# A nanobody against a DUF2867 domain-containing protein

The binder covers a surface made mostly of β-strands, with some adjoining loops, on a DUF2867 domain-containing protein from Actinomycetota. This surface mixes charged side chains with aromatic and aliphatic patches. All structures and binding outcomes here are computed by a model, and none comes from an experiment.

Target sequence: MEQLSYIDEHVIRIDAPPSRVWDGLRHYVDGFLRSAEHNALGFLLGARPRAGFAIGGVDPEMQLTLTGQHRFSRYELVFELAEARDGGTQLRAQTYADFPGLRGRIYRALVIGTRGHVVATNHILHSVKRQIVGKH

Starting nanobody (VHH): EVQLVESGGGLVQAGGSLRLSCAASGFTVSTNNSYWYRQAPGKEREWVAAIFVSGTTRYADSVKGRFTISRDNSKNTVYLQMNSLKPEDTAVYYCNVKEYVEDDHLEDYWGQGTQVTVSS

Predicted complex (target, then binder):
Amino acid sequence: MEQLSYIDEHVIRIDAPPSRVWDGLRHYVDGFLRSAEHNALGFLLGARPRAGFAIGGVDPEMQLTLTGQHRFSRYELVFELAEARDGGTQLRAQTYADFPGLRGRIYRALVIGTRGHVVATNHILHSVKRQIVGKH
Amino acid sequence: EVQLVESGGGLVQAGGSLRLSCAASGFTVSTNNSYWYRQAPGKEREWVAAIFVSGTTRYADSVKGRFTISRDNSKNTVYLQMNSLKPEDTAVYYCNVKEYVEDDHLEDYWGQGTQVTVSS
Repeated sequence: MEQLSYIDEHVIRIDAPPSRVWDGLRHYVDGFLRSAEHNALGFLLGARPRAGFAIGGVDPEMQLTLTGQHRFSRYELVFELAEARDGGTQLRAQTYADFPGLRGRIYRALVIGTRGHVVATNHILHSVKRQIVGKH
Repeated sequence: EVQLVESGGGLVQAGGSLRLSCAASGFTVSTNNSYWYRQAPGKEREWVAAIFVSGTTRYADSVKGRFTISRDNSKNTVYLQMNSLKPEDTAVYYCNVKEYVEDDHLEDYWGQGTQVTVSS
């Protein structure tokens, strides 16, 4: 098993039941993975897979795990769905990662220390929400 | 008022066991993700274990197989069962809950910590 430490967690509420949020999340992730195959930054970082992530685990309507690595980091992005009290869905994204060696620690400072991963994670969450509720 | 109160720490010999408790008030643990962290003197606070709303758990490699995180929703309490304790496990242990409030925000709640000391 890889040694991936918890980094942080972010949440968005989507006014839809978990089944619709799940379908929207899966649709978004599938599209994201296809378009990210040509991501120049991922290519320069030596991402494996080339798209930056692969689906590592699926628990329908409850949890989707994306895994990946590049030359400075190994990482997992875990999406968790939970019903909100008011009939909507909480979509949470947890980040797990390690940053081996001195180069990994420098990279961690540049990405985690500057909160760049927070911006990226929240962009994903908002994009999923827009895809689900914005298509009304 | 939101409060997390850890208990169950103490002095124990290597190979021994302790069970930490984190009693929550002012919010519900069953609908939020809960975490244990620890901090040894002179070191950065490190993540130890998580229990998700779904009941799924995750562990830091250094404690996997020895520690078990659990939750009792009727008591609004999160636990950390620590077995096969080593001197390296000596630290202040902190309970952390990330509660969903509103406007897509998580509030971080922390307890004051409980000392665990493992003697050789």

Residues are numbered sequentially along each chain, without an antibody numbering scheme. Replacements are always in the binder. Each step is compared with the parent sequence, the best design up to that point.

## 1. T56→N + K98→Y

This pair is predicted to be very damaging. In the parent, T56 in CDR2 only grazes target Q63, while K98 in CDR3 lies against target Y6 and E9 and hydrogen-bonds to R92 through its backbone. The variant has no reliable pose. Losing a positive charge beside E9 is a plausible cause, though neither replacement is tested alone.

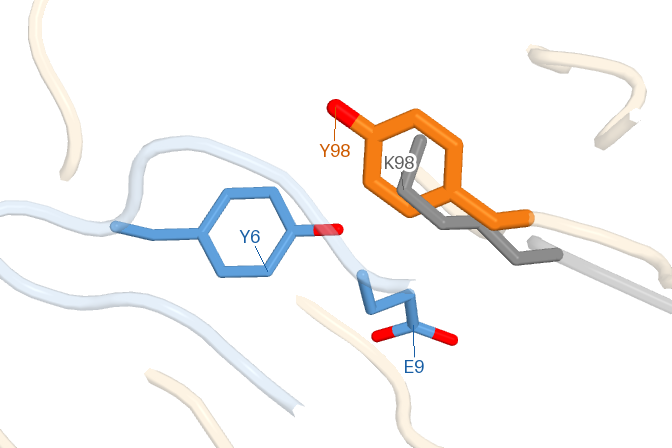
K98→Y near target Y6 and E9, with the old side chain in gray, the new one in orange and target residues in blue. The close-ups each come from a single predicted structure, whose polar contacts are dashed; only those that persist from model to model count as bonds in the text.

## 2. V53→K + L106→V

The binder becomes far less likely to bind, by the model. The backbone of V53 in CDR2 hydrogen-bonds to target E80, and L106 in CDR3 rests on target E9, H10 and V11. The model cannot place the variant with confidence. Valine may be too short to stand in for leucine, but the new lysine could also be responsible.

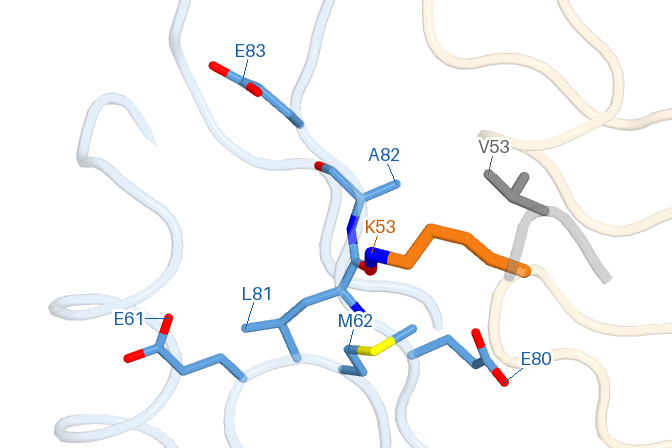
V53→K near target M62, E80, L81 and A82.

## 3. Y100→L + L106→Y

The modelled interaction gets much weaker. Y100 in CDR3 covers target V11, R13 and Q90, so both original residues meet V11. Exchanging them keeps the loop's composition but leaves no dependable pose, which suggests that the placement of each shape matters.

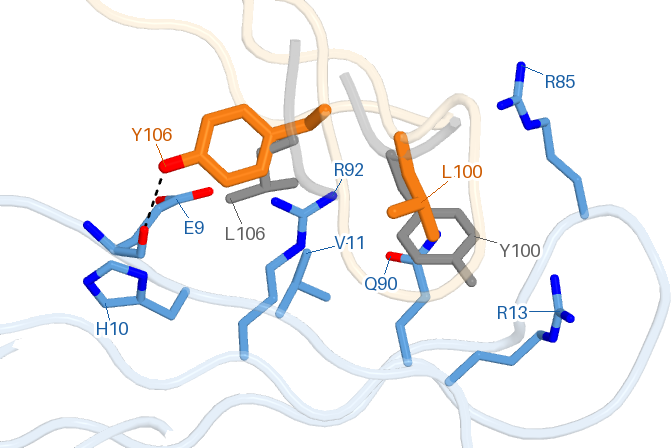
Y100→L + L106→Y near target E9, H10, V11, R13 and Q90.

## 4. F52→M + V53→L

These CDR2 replacements are predicted to be advantageous. M52 keeps the phenylalanine's contacts with target E80 and Q94 and also reaches Y96. L53 packs against target E80 and R92, where valine offered a backbone hydrogen bond. Flexible nonpolar chains may fit these long polar side chains more closely, outweighing the lost contacts of binder W47 with Y96 and binder Y100 with R13. The variant becomes the parent sequence.

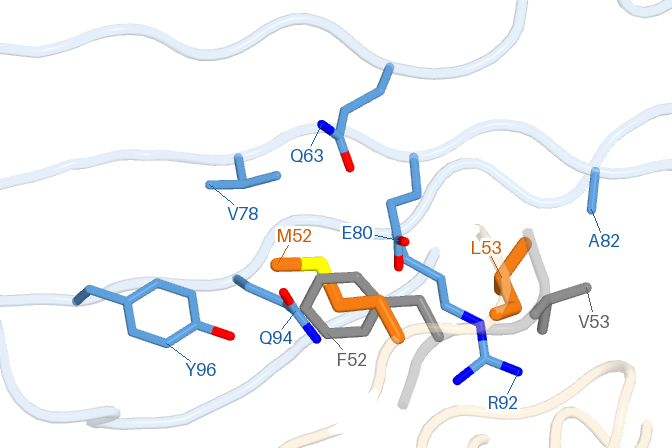
F52→M + V53→L with target E80, R92, Q94 and Y96.

## 5. Y100→W

This replacement alone is expected to hurt badly. In the new parent, Y100 sits against target V11, A84, D86 and Q90, with hydrogen bonds to D86 and, through its backbone, to R85. Tryptophan yields no trustworthy pose, perhaps because it is bulkier and lacks the hydroxyl.

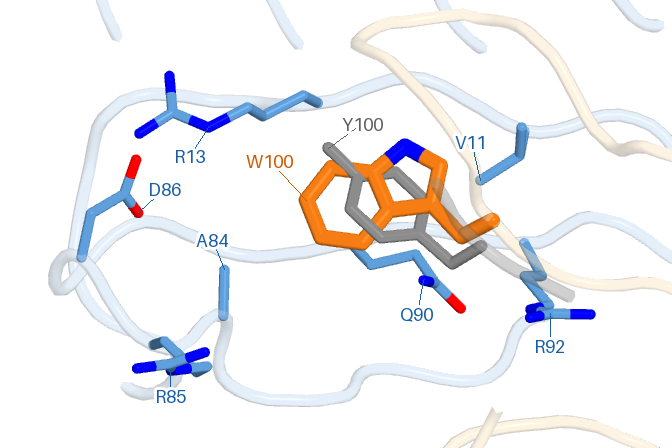
Y100→W near target V11, A84, R85, D86 and Q90.

## 6. R58→H

The change is predicted to be very harmful. R58 in CDR2 forms a salt bridge with target E76 and lies on Y96. Histidine, shorter and mostly neutral, keeps only the Y96 contact. Binder W47 regains Y96 and the L53 backbone bonds to target E80, but these gains apparently cannot make up for the salt bridge.

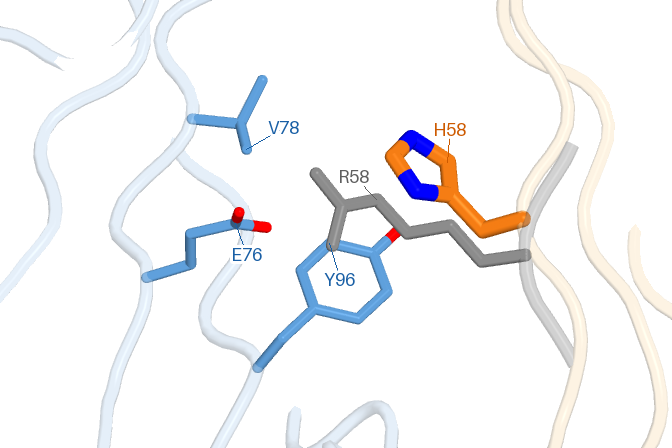
R58→H with target E76, V78 and Y96.

## 7. N33→W + L106→K

The modelled interaction gets weaker. N33 in CDR1 hydrogen-bonds to target E9 and E80. Tryptophan keeps the E80 bond and spreads over R92, A93 and Q94, but gives up the bond to E9. K106 finds no lasting contact where leucine covered target E9 to V11, and binder K98 loses its backbone bond to R92. Wider contact at one position does not rescue the pair.

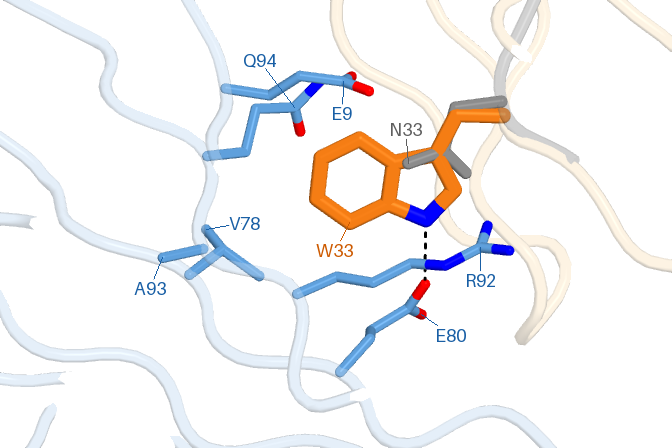
N33→W with target E9, E80, R92, A93 and Q94.

## 8. Y35→W + K98→Y

By the model, this variant is much less likely to bind. Y35 in CDR1 packs on target Y6 and hydrogen-bonds to Y6 and E9, the same residues that K98 touches. No convincing pose emerges, possibly because two enlarged side chains crowd one patch. K98→Y is shared with step 1, which makes it a suspect without isolating it.

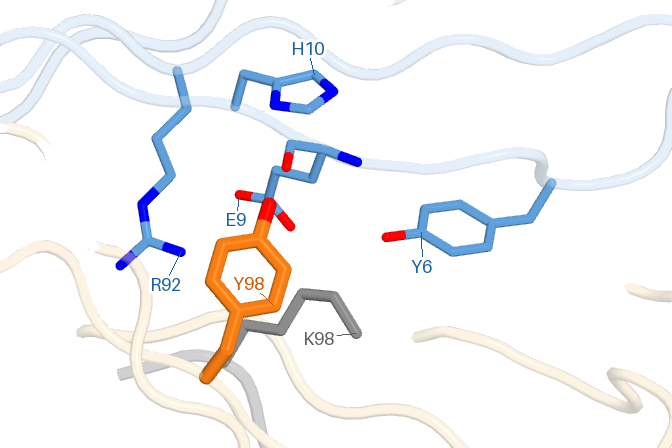
K98→Y near target Y6, E9, H10 and R92, with the variant laid onto the earlier design's pose.

## 9. L106→W

Tryptophan here is predicted to be highly damaging. The pose shifts, and W106 keeps target V11 but trades E9 and H10 for E80, A82, Q90 and R92. Binder N32 loses its hydrogen bond to R92, and N33 loses its hold on E9. The ring seems too large for the leucine's site.

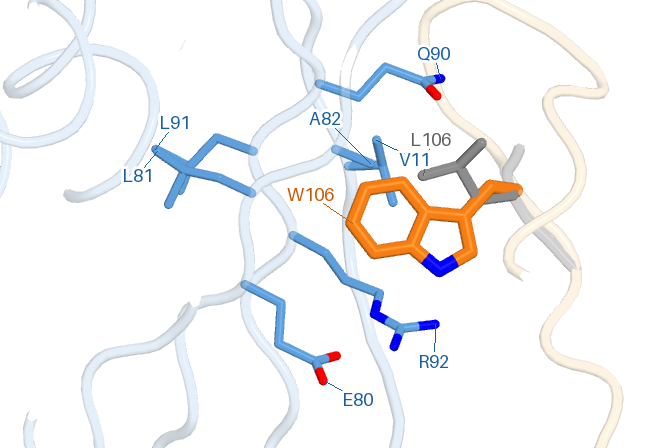
L106→W with target V11, E80, A82, Q90 and R92, with the old binder laid onto the new pose.

## 10. L53→R + R58→S

The pair is expected to hurt severely. The parent's L53 packs against target E80 and R92, and R58 pairs with E76, but the variant's placement is uncertain. Serine cannot form that salt bridge, whose loss accompanies the setback in step 6. Arginine at 53 might also be repelled by target R92.

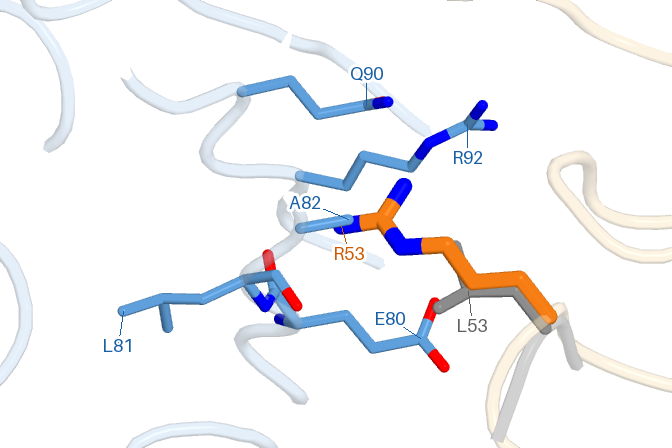
L53→R near target E80, A82 and R92, with the variant laid onto the earlier design's pose.

## 11. Y59→W

This CDR2 replacement is predicted to be helpful. Tyrosine only brushes target Q3 and L4, whereas tryptophan packs against Q3, and framework residue W47 recovers its contact with target Y96. The larger ring probably closes a gap at the edge of the interface. W59 is carried forward in the parent sequence.

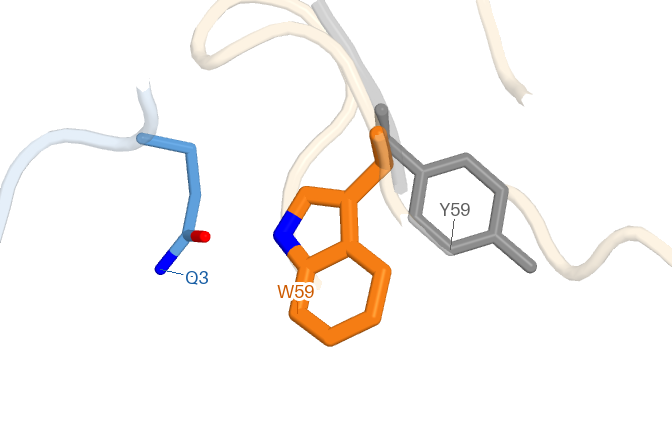
Y59→W with target Q3.

## 12. N33→S + Y35→H

With these CDR1 replacements the modelled interaction gets stronger. S33 hydrogen-bonds to target E9 and R92, where asparagine bonded to E9 and E80. H35 stays on target Y6 but drops the tyrosine's bond to E9. The backbone of binder T31 now bonds to R92, and M52 packs on target V78 and Y96. Smaller side chains may let the loops settle closer. Both replacements join the parent sequence.

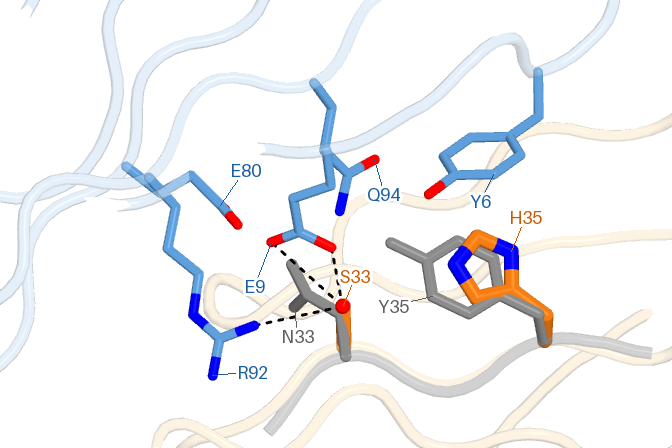
N33→S + Y35→H with target Y6, E9, E80 and R92.

## 13. L53→Y + R58→N

The variant is less likely to bind, by the model. Y53 keeps the backbone bond to target E80 that L53 makes in this parent, but its ring packs on L81 and A82 instead of E80 and R92. N58 stays on target Y96 without the E76 salt bridge. Binder T31 and S33 also lose their bonds to R92, so the cost may come from either site.

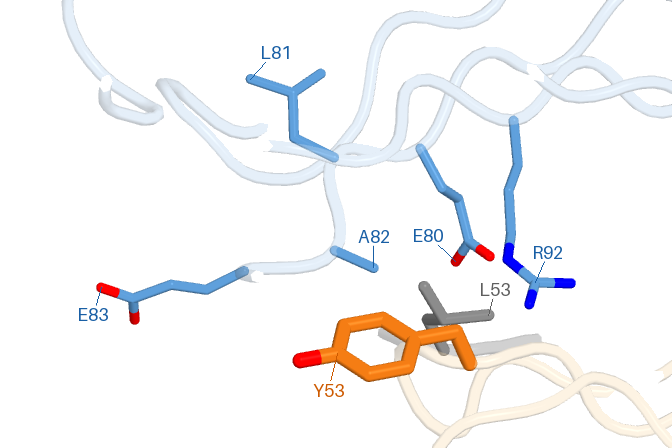
L53→Y with target E80, L81, A82 and R92.

## 14. S54→Y + D104→P

These replacements are predicted to be tolerated, with no clear gain. S54 in CDR2 touches target M62 and hydrogen-bonds to Q63 and E80. Tyrosine keeps M62 and swaps those bonds for packing on L81 and a bond to its backbone. In CDR3, D104 touches target I12 and bonds to the R13 backbone, while proline simply rests on R13. Binder D103 loses its salt bridge and backbone bond with R13. New packing may offset the lost polar contacts, and the parent is kept.

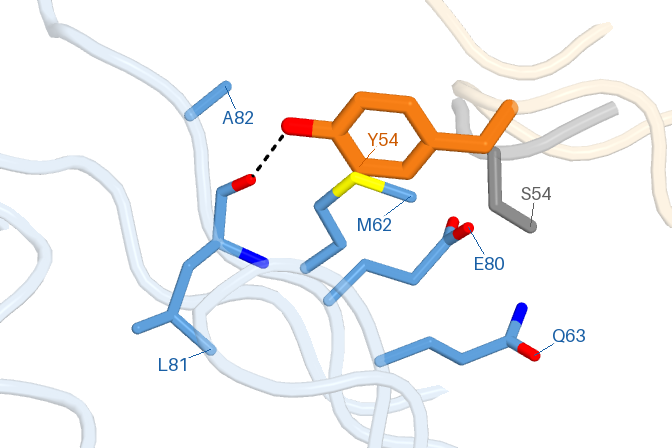
S54→Y with target M62, Q63, E80 and L81.

## 15. L106→P

The modelled interaction weakens sharply. Proline makes no stable contact with the target, leaving the leucine's site on E9, H10 and V11 vacant, and it may also constrain the loop. Binder T31 and S33 lose their bonds to target R92. New bonds from S33 to Q94 and from H35 to E9 do not compensate.

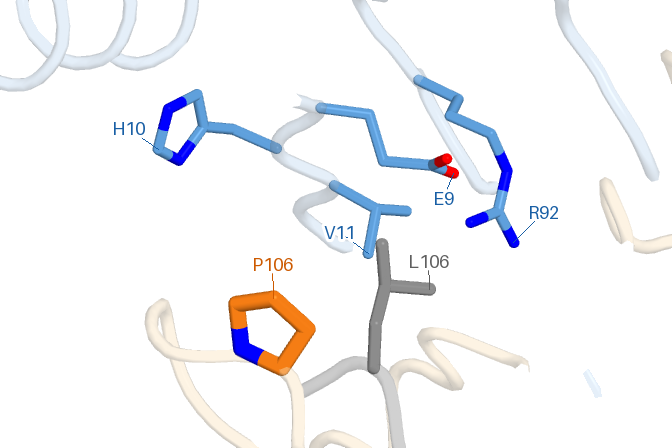
L106→P near target E9, H10, V11 and R92.

## 16. H35→Y + H105→Y

The model finds this variant about as likely to bind as the parent, which stays in place. Y35 keeps the packing on target Y6 and adds hydrogen bonds to Y6, E9 and Q94, while binder K98 loses contact with Y6. Position 105 in CDR3 hardly reaches target V11 with either residue. The extra bonds bring no net gain, hinting that step 12 owes more to S33 than to H35.

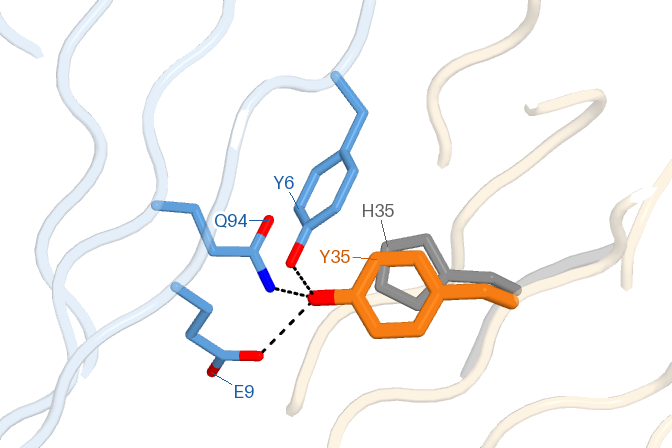
H35→Y with target Y6, E9 and Q94.

## 17. H35→F + S54→Y

The pair is predicted to be harmless but no improvement, so it is not carried forward. F35 packs on target Y6 as histidine does, suggesting that a ring is the main need there. Y54 again trades the serine's bonds to target Q63 and E80 for contact with L81. Backbone bonds from binder T31 to R92 and from D103 to R13 disappear at no evident net cost.

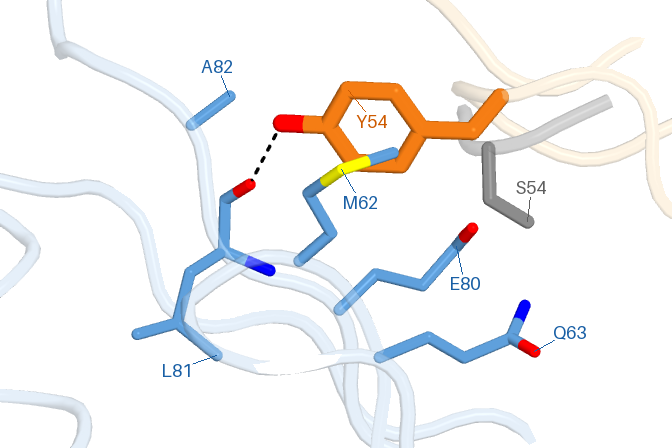
S54→Y with target M62, Q63, E80 and L81.

## 18. Y100→F + L106→A

These replacements are expected to hurt. Lacking the hydroxyl, F100 loses the bond to target D86 and moves from A84 and D86 toward I12 and R13, keeping V11 and Q90. A106 only skims V11. Binder S33 loses its bonds to E9 and R92, although E99 gains a salt bridge with R92. Either the missing hydroxyl or the shortened side chain could explain the decline.

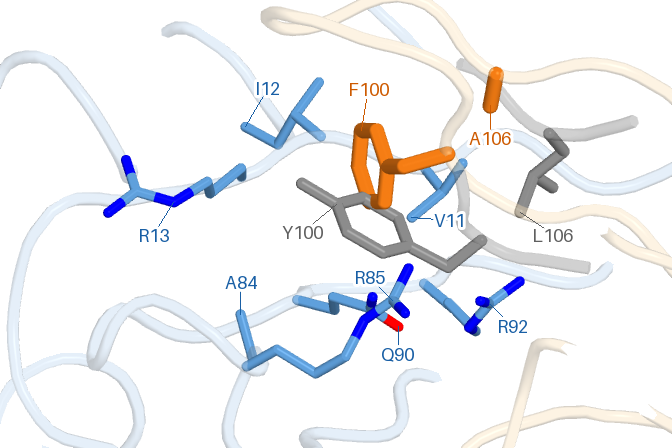
Y100→F + L106→A with target V11, I12, R13, A84 and Q90.

## The final design

The best design is the one from step 12, carrying N33→S + Y35→H + F52→M + V53→L + Y59→W. It is far more likely to bind than the starting nanobody, by the model, and its interface is predicted with confidence.

Final sequence: EVQLVESGGGLVQAGGSLRLSCAASGFTVSTNSSHWYRQAPGKEREWVAAIMLSGTTRWADSVKGRFTISRDNSKNTVYLQMNSLKPEDTAVYYCNVKEYVEDDHLEDYWGQGTQVTVSS

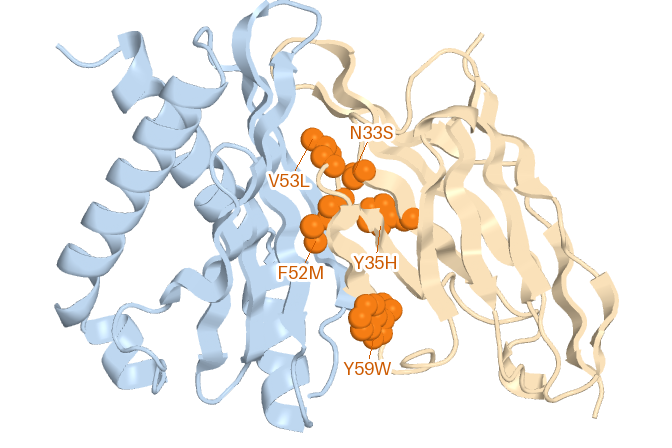
The whole final complex, with the target in pale blue, the binder in pale orange and side chains that differ from the start as orange spheres.

## What this target wants from a binder

The predictions favor keeping three binder residues: L106 on target E9, H10 and V11, Y100 between target V11 and D86, and R58 paired with target E76. Each has a single replacement that is predicted to be very damaging, and every variant that alters one of them fares worse. K98 beside target Y6 and E9 also looks worth keeping, though it is only ever replaced in pairs.

Around target E9, E80 and R92, the model prefers a small polar residue at binder position 33 and flexible nonpolar chains at 52 and 53, although these gains also come from paired replacements. Position 35 appears to accept histidine, tyrosine or phenylalanine against target Y6, and tryptophan at 59 is expected to help by reaching Q3. Positions 54, 104 and 105 seem more forgiving.

The predictions argue against tryptophan at 100 or 106, shortening L106, and giving up the positive charge at 58. With less certainty, they also disfavor tyrosine at 98 and a positive charge at 53.